# Antibody Fv variants against a bacterial tRNA-binding domain-containing protein

Target, a tRNA-binding domain-containing protein from bacteria: MTDTTNTNTIEWDDFLRVEMRVGTIISAEINKKAKKPAYVMEVSLGELGTKRSSAQITVNYTPEELIGRRVLCVCNFPIKRIAGIKSEVLITGAADENGAIVLAEFNLPVPDGARLA

Starting Fv (heavy and light chains numbered sequentially and prefixed H: and L:, with target residues unprefixed): VH: QVQLVQSGAEVKKPGSSVKVSCKASGGTSSTVVYSWVRQAPGQGLEYLGEVYLDTGNTNYNKKFKGRVTITADKSTSTAYMELSSLRSEDTAVYYCARIDRFDGDDGKEELYWGQGTMVTVSS VL: DVVMTQSPLSLPVTLGQPASISCRSSQSVLYDNGDNYLNWFQQRPGQSPRRLIYKASNRDSGVPDRFSGSGSGTDFTLKISRVEAEDVGVYYCMQDFIIPLTFGQGTKLEIK

Computed backbone of the complex, before any changes:
Amino acid sequence: MTDTTNTNTIEWDDFLRVEMRVGTIISAEINKKAKKPAYVMEVSLGELGTKRSSAQITVNYTPEELIGRRVLCVCNFPIKRIAGIKSEVLITGAADENGAIVLAEFNLPVPDGARLA
Amino acid sequence: QVQLVQSGAEVKKPGSSVKVSCKASGGTSSTVVYSWVRQAPGQGLEYLGEVYLDTGNTNYNKKFKGRVTITADKSTSTAYMELSSLRSEDTAVYYCARIDRFDGDDGKEELYWGQGTMVTVSS
Amino acid sequence: DVVMTQSPLSLPVTLGQPASISCRSSQSVLYDNGDNYLNWFQQRPGQSPRRLIYKASNRDSGVPDRFSGSGSGTDFTLKISRVEAEDVGVYYCMQDFIIPLTFGQGTKLEIK
């Protein structure tokens, strides 16, 4: 009645607090100013415009392989300055068995900027 | 080395706007950020915003709620900061700062400061 | 916004003695490549700020080696091994990891 003991579940509003959207990578290049290998990418989010992201994803991907990929972005982190580059969105992924990042992607057409649901 | 020379002191009435310029001479980096910081008399430093010269992208301190506009003109090597709807609490020295980035080892960014511009807002 | 808290706010020091200034951030400024986006500035009376330390521990060009920075994450320290008369001024920490960039309140160093 008065006490909720579930510490591992979330409510729908918690899910919505993370603004996750589809973006298409439209450019990628080596971040020449970074200590560790990283790309600087521009990501189309449709009506939200183009946003920058920096990510350490050089092991599994070349810049050419990244262009056109539809990825899942977190759009509401505070904007960061990383190695002198503005980073506005987080392109999401998971580590493979060797610890290198594999991107979360959409395998069928989804409009840029569509919110994850 | 880069030198930054700011426009002269201004006296303004409440409700008006001020536009401060910051002219750069020298410098070889293609990756440049101009940032603006102010300091009210006897007070600390406060970030206003910045512009990335290569993309034209800007960041603003949301405390100012759209009263600040920061621009840069590559052809004249001059950055500008405009503050609108002035209030007496906007009385401060306004500094431009320029960050030049260089390729390689995520290395030192070179940082240069203008001499400051006193803006006084009084009726 | 990331709140930067300095201690002490006033620091009277005898010439030749060491000085230490603490800075604490309300959020980590440590990036996952190991860099701390924490800077120390000196502002002498009537002058523009001058960067002393970048990325927590690196001295900027022309900064005497009596100045050193340390710390990581949320807790940072600026030390002056032997204070000289020219060190009088206000010292600020500043984080440049999260927009808006934010400064500490300042620490006024004076010779007593």

All structures and effects reported here were computed, not measured.

1. The first mutant carried tyrosine in place of H:Gly104, a CDR-H3 residue that only grazed Lys32 and Lys33. Computed binding went down, and the starting design was retained. The mutant could not be placed reliably on the target, perhaps because the loop needed glycine's flexibility or lacked room for a ring.

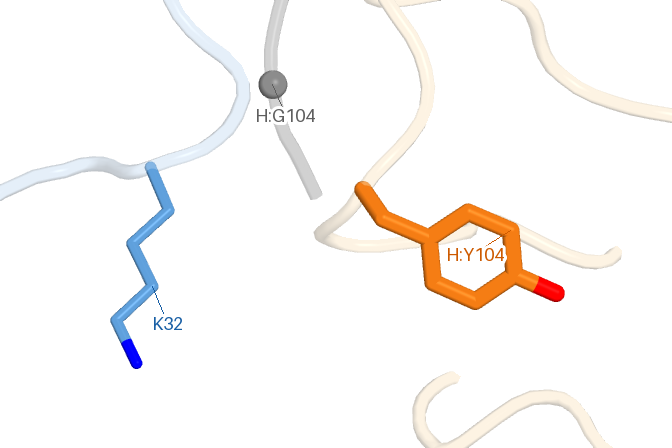
Tyrosine in place of H:Gly104 near Lys32, overlaid on the earlier design's pose, with the old residue gray, the new orange and the target blue. The close-ups each come from a single predicted structure, whose polar contacts are dashed; some don't hold up in repeat predictions, and the text doesn't count them.

2. Glutamine was tested in place of H:Asp103, which lay against Lys32 and formed a salt bridge from CDR-H3 to Lys33. The mutation was predicted to destabilize the complex and was dropped. No dependable binding geometry emerged, but a neutral amide cannot form a salt bridge, so the lost charge was the likely cause.

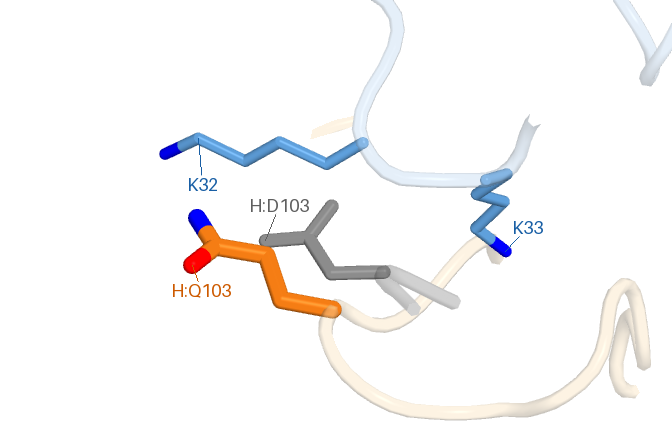
Glutamine in place of H:Asp103, with Lys32 and Lys33.

3. Farther along CDR-H3, lysine was put in place of H:Glu109, which had only marginal contact with Gly84. The modelled interface deteriorated, and glutamate stayed. The mutant's contacts were uncertain, although reversing the charge plausibly made the loop less suited to a surface rich in lysine and arginine.

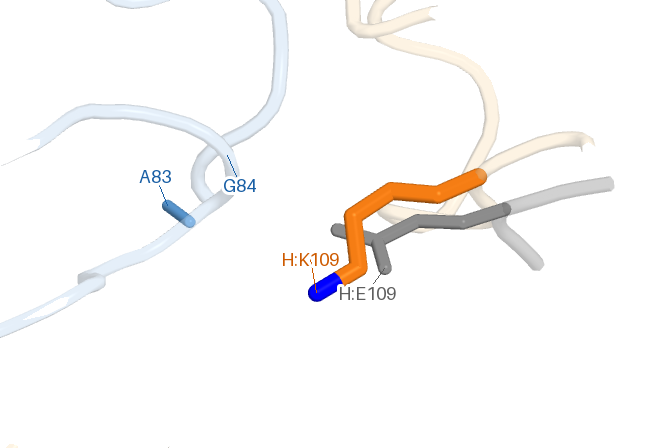
Lysine in place of H:Glu109, with Ala83 and Gly84.

4. This mutant had leucine in place of L:Ile99, a CDR-L3 residue that rested against Ile79 and Arg81 and paired its backbone with that of Ile79. It was predicted to bind more weakly and was set aside. Its orientation on the target was unresolved. Since both residues are hydrophobic and alike in size, isoleucine's particular shape probably mattered.

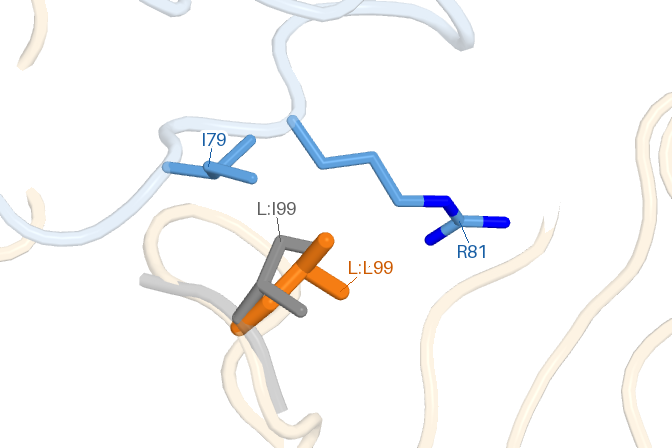
Leucine in place of L:Ile99, with Ile79 and Arg81.

5. Two mutations came together: aspartate in place of L:Asn33 in CDR-L1 and leucine in place of L:Phe97 in CDR-L3. The asparagine had leaned on Lys36, while the phenylalanine touched Lys80 and shared a backbone hydrogen bond with Arg81. Computed binding went up, making this the best design so far. L:Asp33 only brushed Lys35, Lys36 and Gln56, and L:Leu97 kept the backbone bond while L:Tyr31 picked up contact with Lys80. H:Arg101 left the vicinity of the like-charged Arg81 and hydrogen-bonded to the Lys33 backbone. Added negative charge near the lysines or a better seating of the loops may have helped, but neither mutation was tested alone.

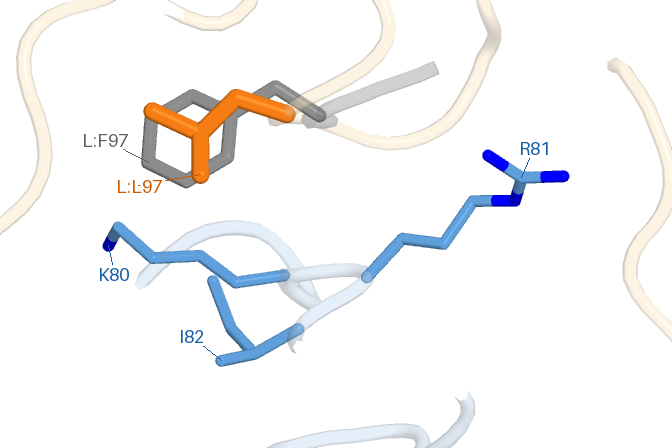
Leucine in place of L:Phe97, with Lys80, Arg81 and Ile82.

6. In CDR-H2, glutamine was introduced in place of H:Glu50, which lay against Arg81 and formed a salt bridge with it. The modelled interface deteriorated sharply, so glutamate was kept. No trustworthy arrangement of the complex was found. Glutamine nearly matches glutamate in shape, which pointed to the charge pairing with Arg81 as a major anchor.

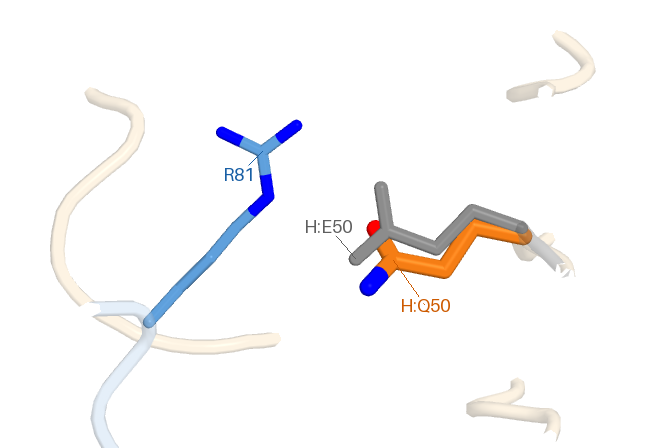
Glutamine in place of H:Glu50 beside Arg81, overlaid on the earlier design's pose.

7. The next mutant bore tryptophan in place of H:Gly104, then in light contact with Lys32. It was predicted to bind far more weakly than the best design so far and was discarded. As with tyrosine, its placement was uncertain, again suggesting that this part of the loop could not accommodate a bulky aromatic side chain.

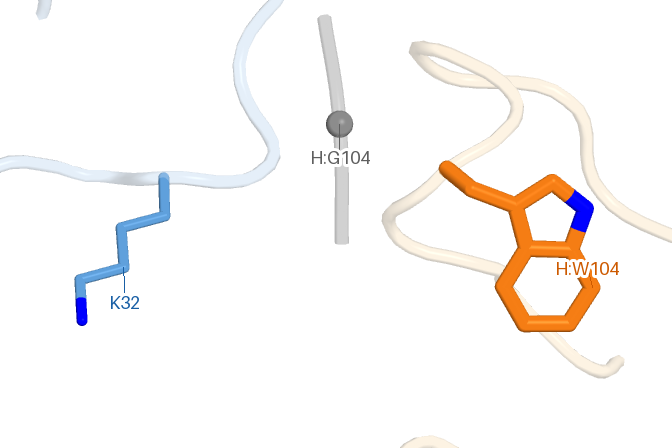
Tryptophan in place of H:Gly104 near Lys32, overlaid on the earlier design's pose.

8. Leucine was tried in place of L:Asp32, whose backbone in CDR-L1 hydrogen-bonded to Gln56. Computed binding was about the same, and aspartate remained. Leucine scarcely reached Gln56, and packing shifted elsewhere, with H:Asn59 meeting Lys86 and L:Ile99 leaving Arg81, among other changes. Either the hydrogen bond contributed little or these shifts offset its loss.

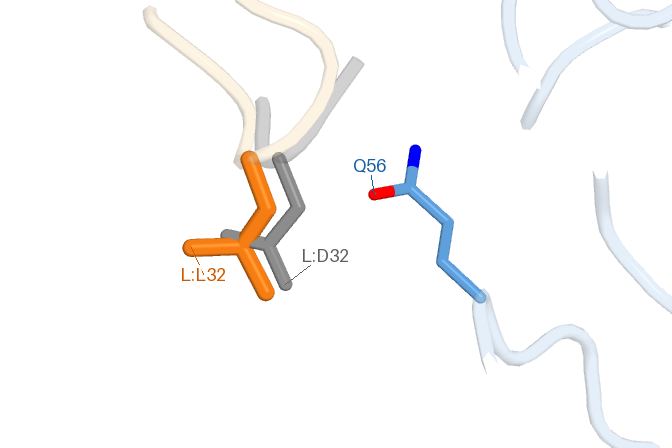
Leucine in place of L:Asp32, with Gln56.

9. Aspartate was put in place of H:Asn57, a CDR-H2 residue with no persistent target contact. The mutation was predicted to stabilize the complex and was carried forward. H:Asp57 formed a salt bridge with Arg52 and settled against Lys86, while H:Tyr52 gained contact with Ile85 and Lys86, and H:Asn59 with Lys86. The new charge probably drew the loop toward this basic patch.

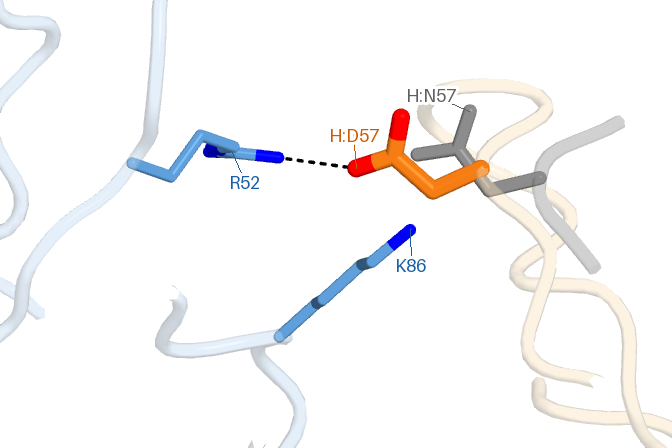
Aspartate in place of H:Asn57, with Arg52 and Lys86.

10. This mutant carried tyrosine in place of H:Arg101, which reached from CDR-H3 to Lys33 and Ala83 and hydrogen-bonded to the Lys33 backbone. The modelled interface improved greatly, and the mutant became the best design so far. Tyrosine lay across Lys33, Ala83 and Gly84 and hydrogen-bonded to Arg81. L:Tyr31 and L:Ile98 also met Lys80, and the L:Asp33 backbone bonded to Lys36. The ring likely covered the small target residues well while removing a positive charge from basic surroundings.

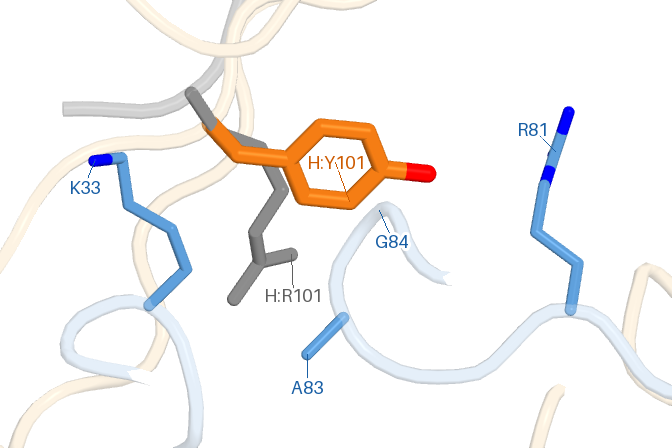
Tyrosine in place of H:Arg101, with Lys33, Arg81, Ala83 and Gly84.

11. Tryptophan was tested in place of H:Thr58, whose backbone in CDR-H2 hydrogen-bonded to Lys86. The predicted stability of the complex hardly changed, and threonine was retained. The backbone bond survived, which may explain the indifference to the side chain. H:Tyr101 lost its hydrogen bond to Arg81, hinting that this bond was not the main source of that tyrosine's benefit.

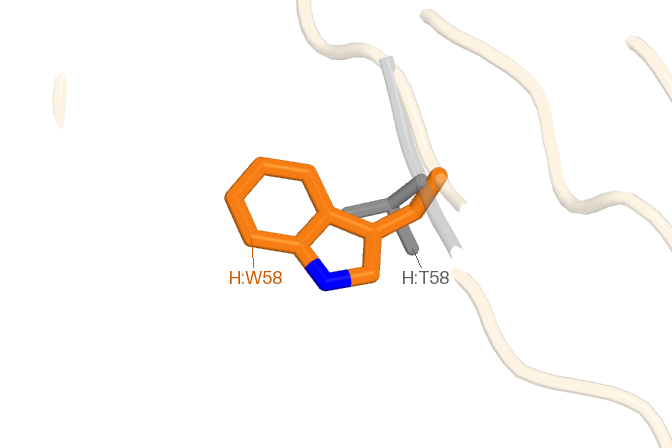
Tryptophan in place of H:Thr58, with no target residue near enough to be drawn.

12. In CDR-L3, tryptophan was introduced in place of L:Ile99, which still held Ile79 through packing and a backbone hydrogen bond. Computed binding went down, and isoleucine stayed. Tryptophan preserved both interactions, and only the contact between L:Ile98 and Lys80 disappeared. That contact had also gone without cost in the preceding mutant, so the contacts did not explain the decline.

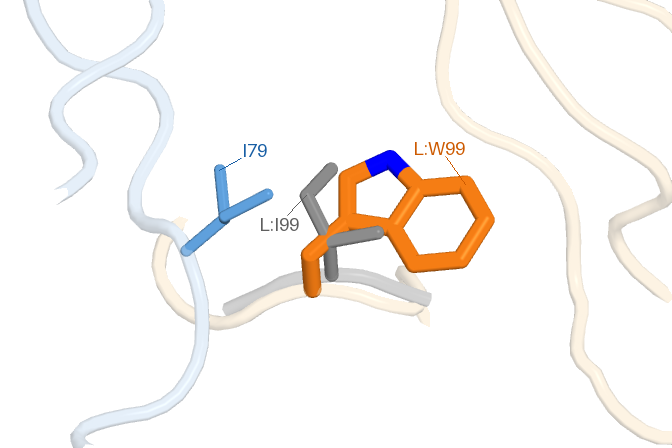
Tryptophan in place of L:Ile99, with Ile79.

13. The next mutant had aspartate in place of L:Tyr37, a CDR-L1 residue that by then only skimmed Arg81 and Ile82. Predicted to bind more weakly, it was not kept. Aspartate found no lasting target partner, and L:Tyr31 and L:Ile98 parted from Lys80. L:Asp33 exchanged its hydrogen bond to Lys36 for packing. The tyrosine may have braced the neighbouring loops in a way that a short acidic side chain could not.

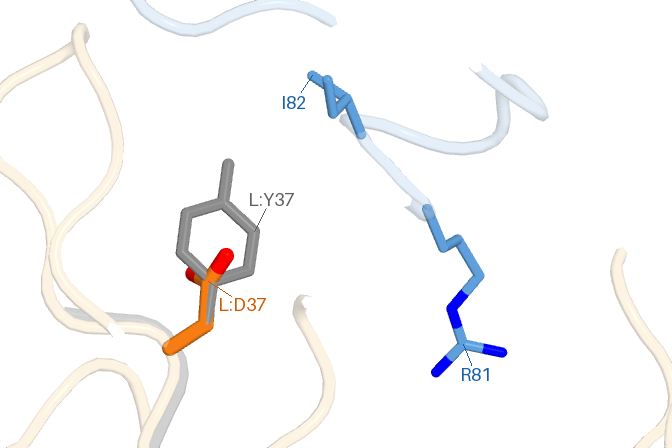
Aspartate in place of L:Tyr37, with Arg81 and Ile82.

14. Alanine was tried in place of H:Thr31, which touched Lys33 and Gly84 from CDR-H1. Computed binding held roughly steady, and the mutation was not adopted. Alanine still met Lys33 but not Gly84, and H:Ser30 lost its hydrogen bond to Lys33, so the missing interactions appeared to be minor.

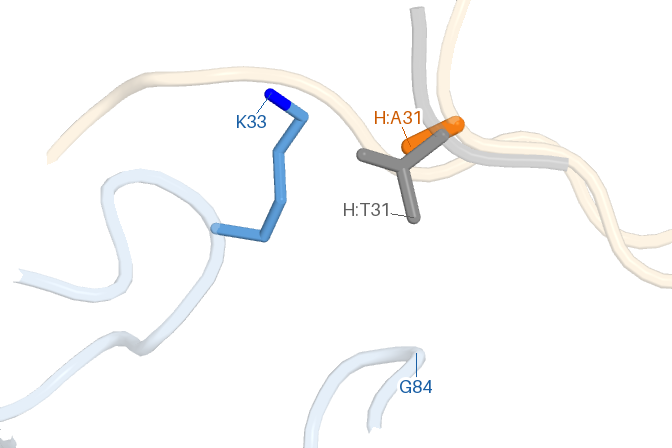
Alanine in place of H:Thr31, with Lys33 and Gly84.

The best design overall was mutant 10, which was predicted to bind far more tightly than the start and had a confidently modelled interface. It combined aspartate in place of L:Asn33, leucine in place of L:Phe97, aspartate in place of H:Asn57 and tyrosine in place of H:Arg101.

Final sequence: VH: QVQLVQSGAEVKKPGSSVKVSCKASGGTSSTVVYSWVRQAPGQGLEYLGEVYLDTGDTNYNKKFKGRVTITADKSTSTAYMELSSLRSEDTAVYYCARIDYFDGDDGKEELYWGQGTMVTVSS VL: DVVMTQSPLSLPVTLGQPASISCRSSQSVLYDDGDNYLNWFQQRPGQSPRRLIYKASNRDSGVPDRFSGSGSGTDFTLKISRVEAEDVGVYYCMQDLIIPLTFGQGTKLEIK

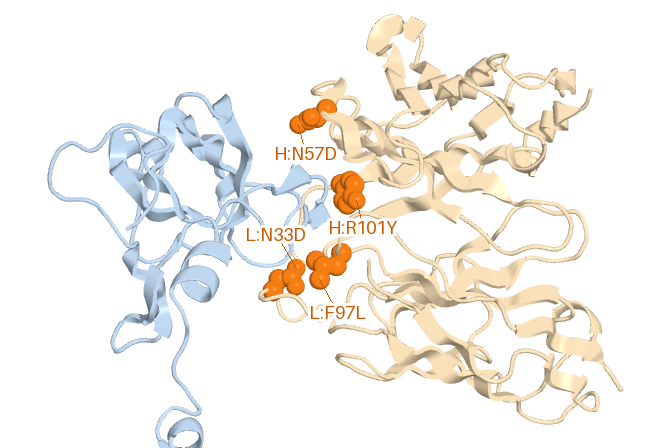
The final complex, with the target pale blue, the binder pale orange and the side chains that differ from the start as orange spheres.

The predictions favored a binder that met this basic surface with well-placed acidic side chains. H:Glu50 and L:Asp96 paired with Arg81, H:Asp103 with Lys33, and L:Asp35 with Lys35, although only the heavy-chain members of this group were tested by mutation. Aspartate was also preferred at H:57, where it paired with Arg52 when first introduced and with Lys86 in the final model.

Around these charges, the predictions favored tyrosine at H:101 over Ala83 and Gly84, glycine at H:104, tyrosine at L:37 and isoleucine at L:99, with the CDR-L3 backbone bonded to Ile79 and Arg81. Positions H:31, H:58 and L:32 tolerated the substitutions tried. The changes to avoid were neutralizing H:Glu50 or H:Asp103, placing positive charge at H:101 or H:109, putting an aromatic ring at H:104, reshaping L:Ile99, and trading L:Tyr37 for an acid with no partner in reach.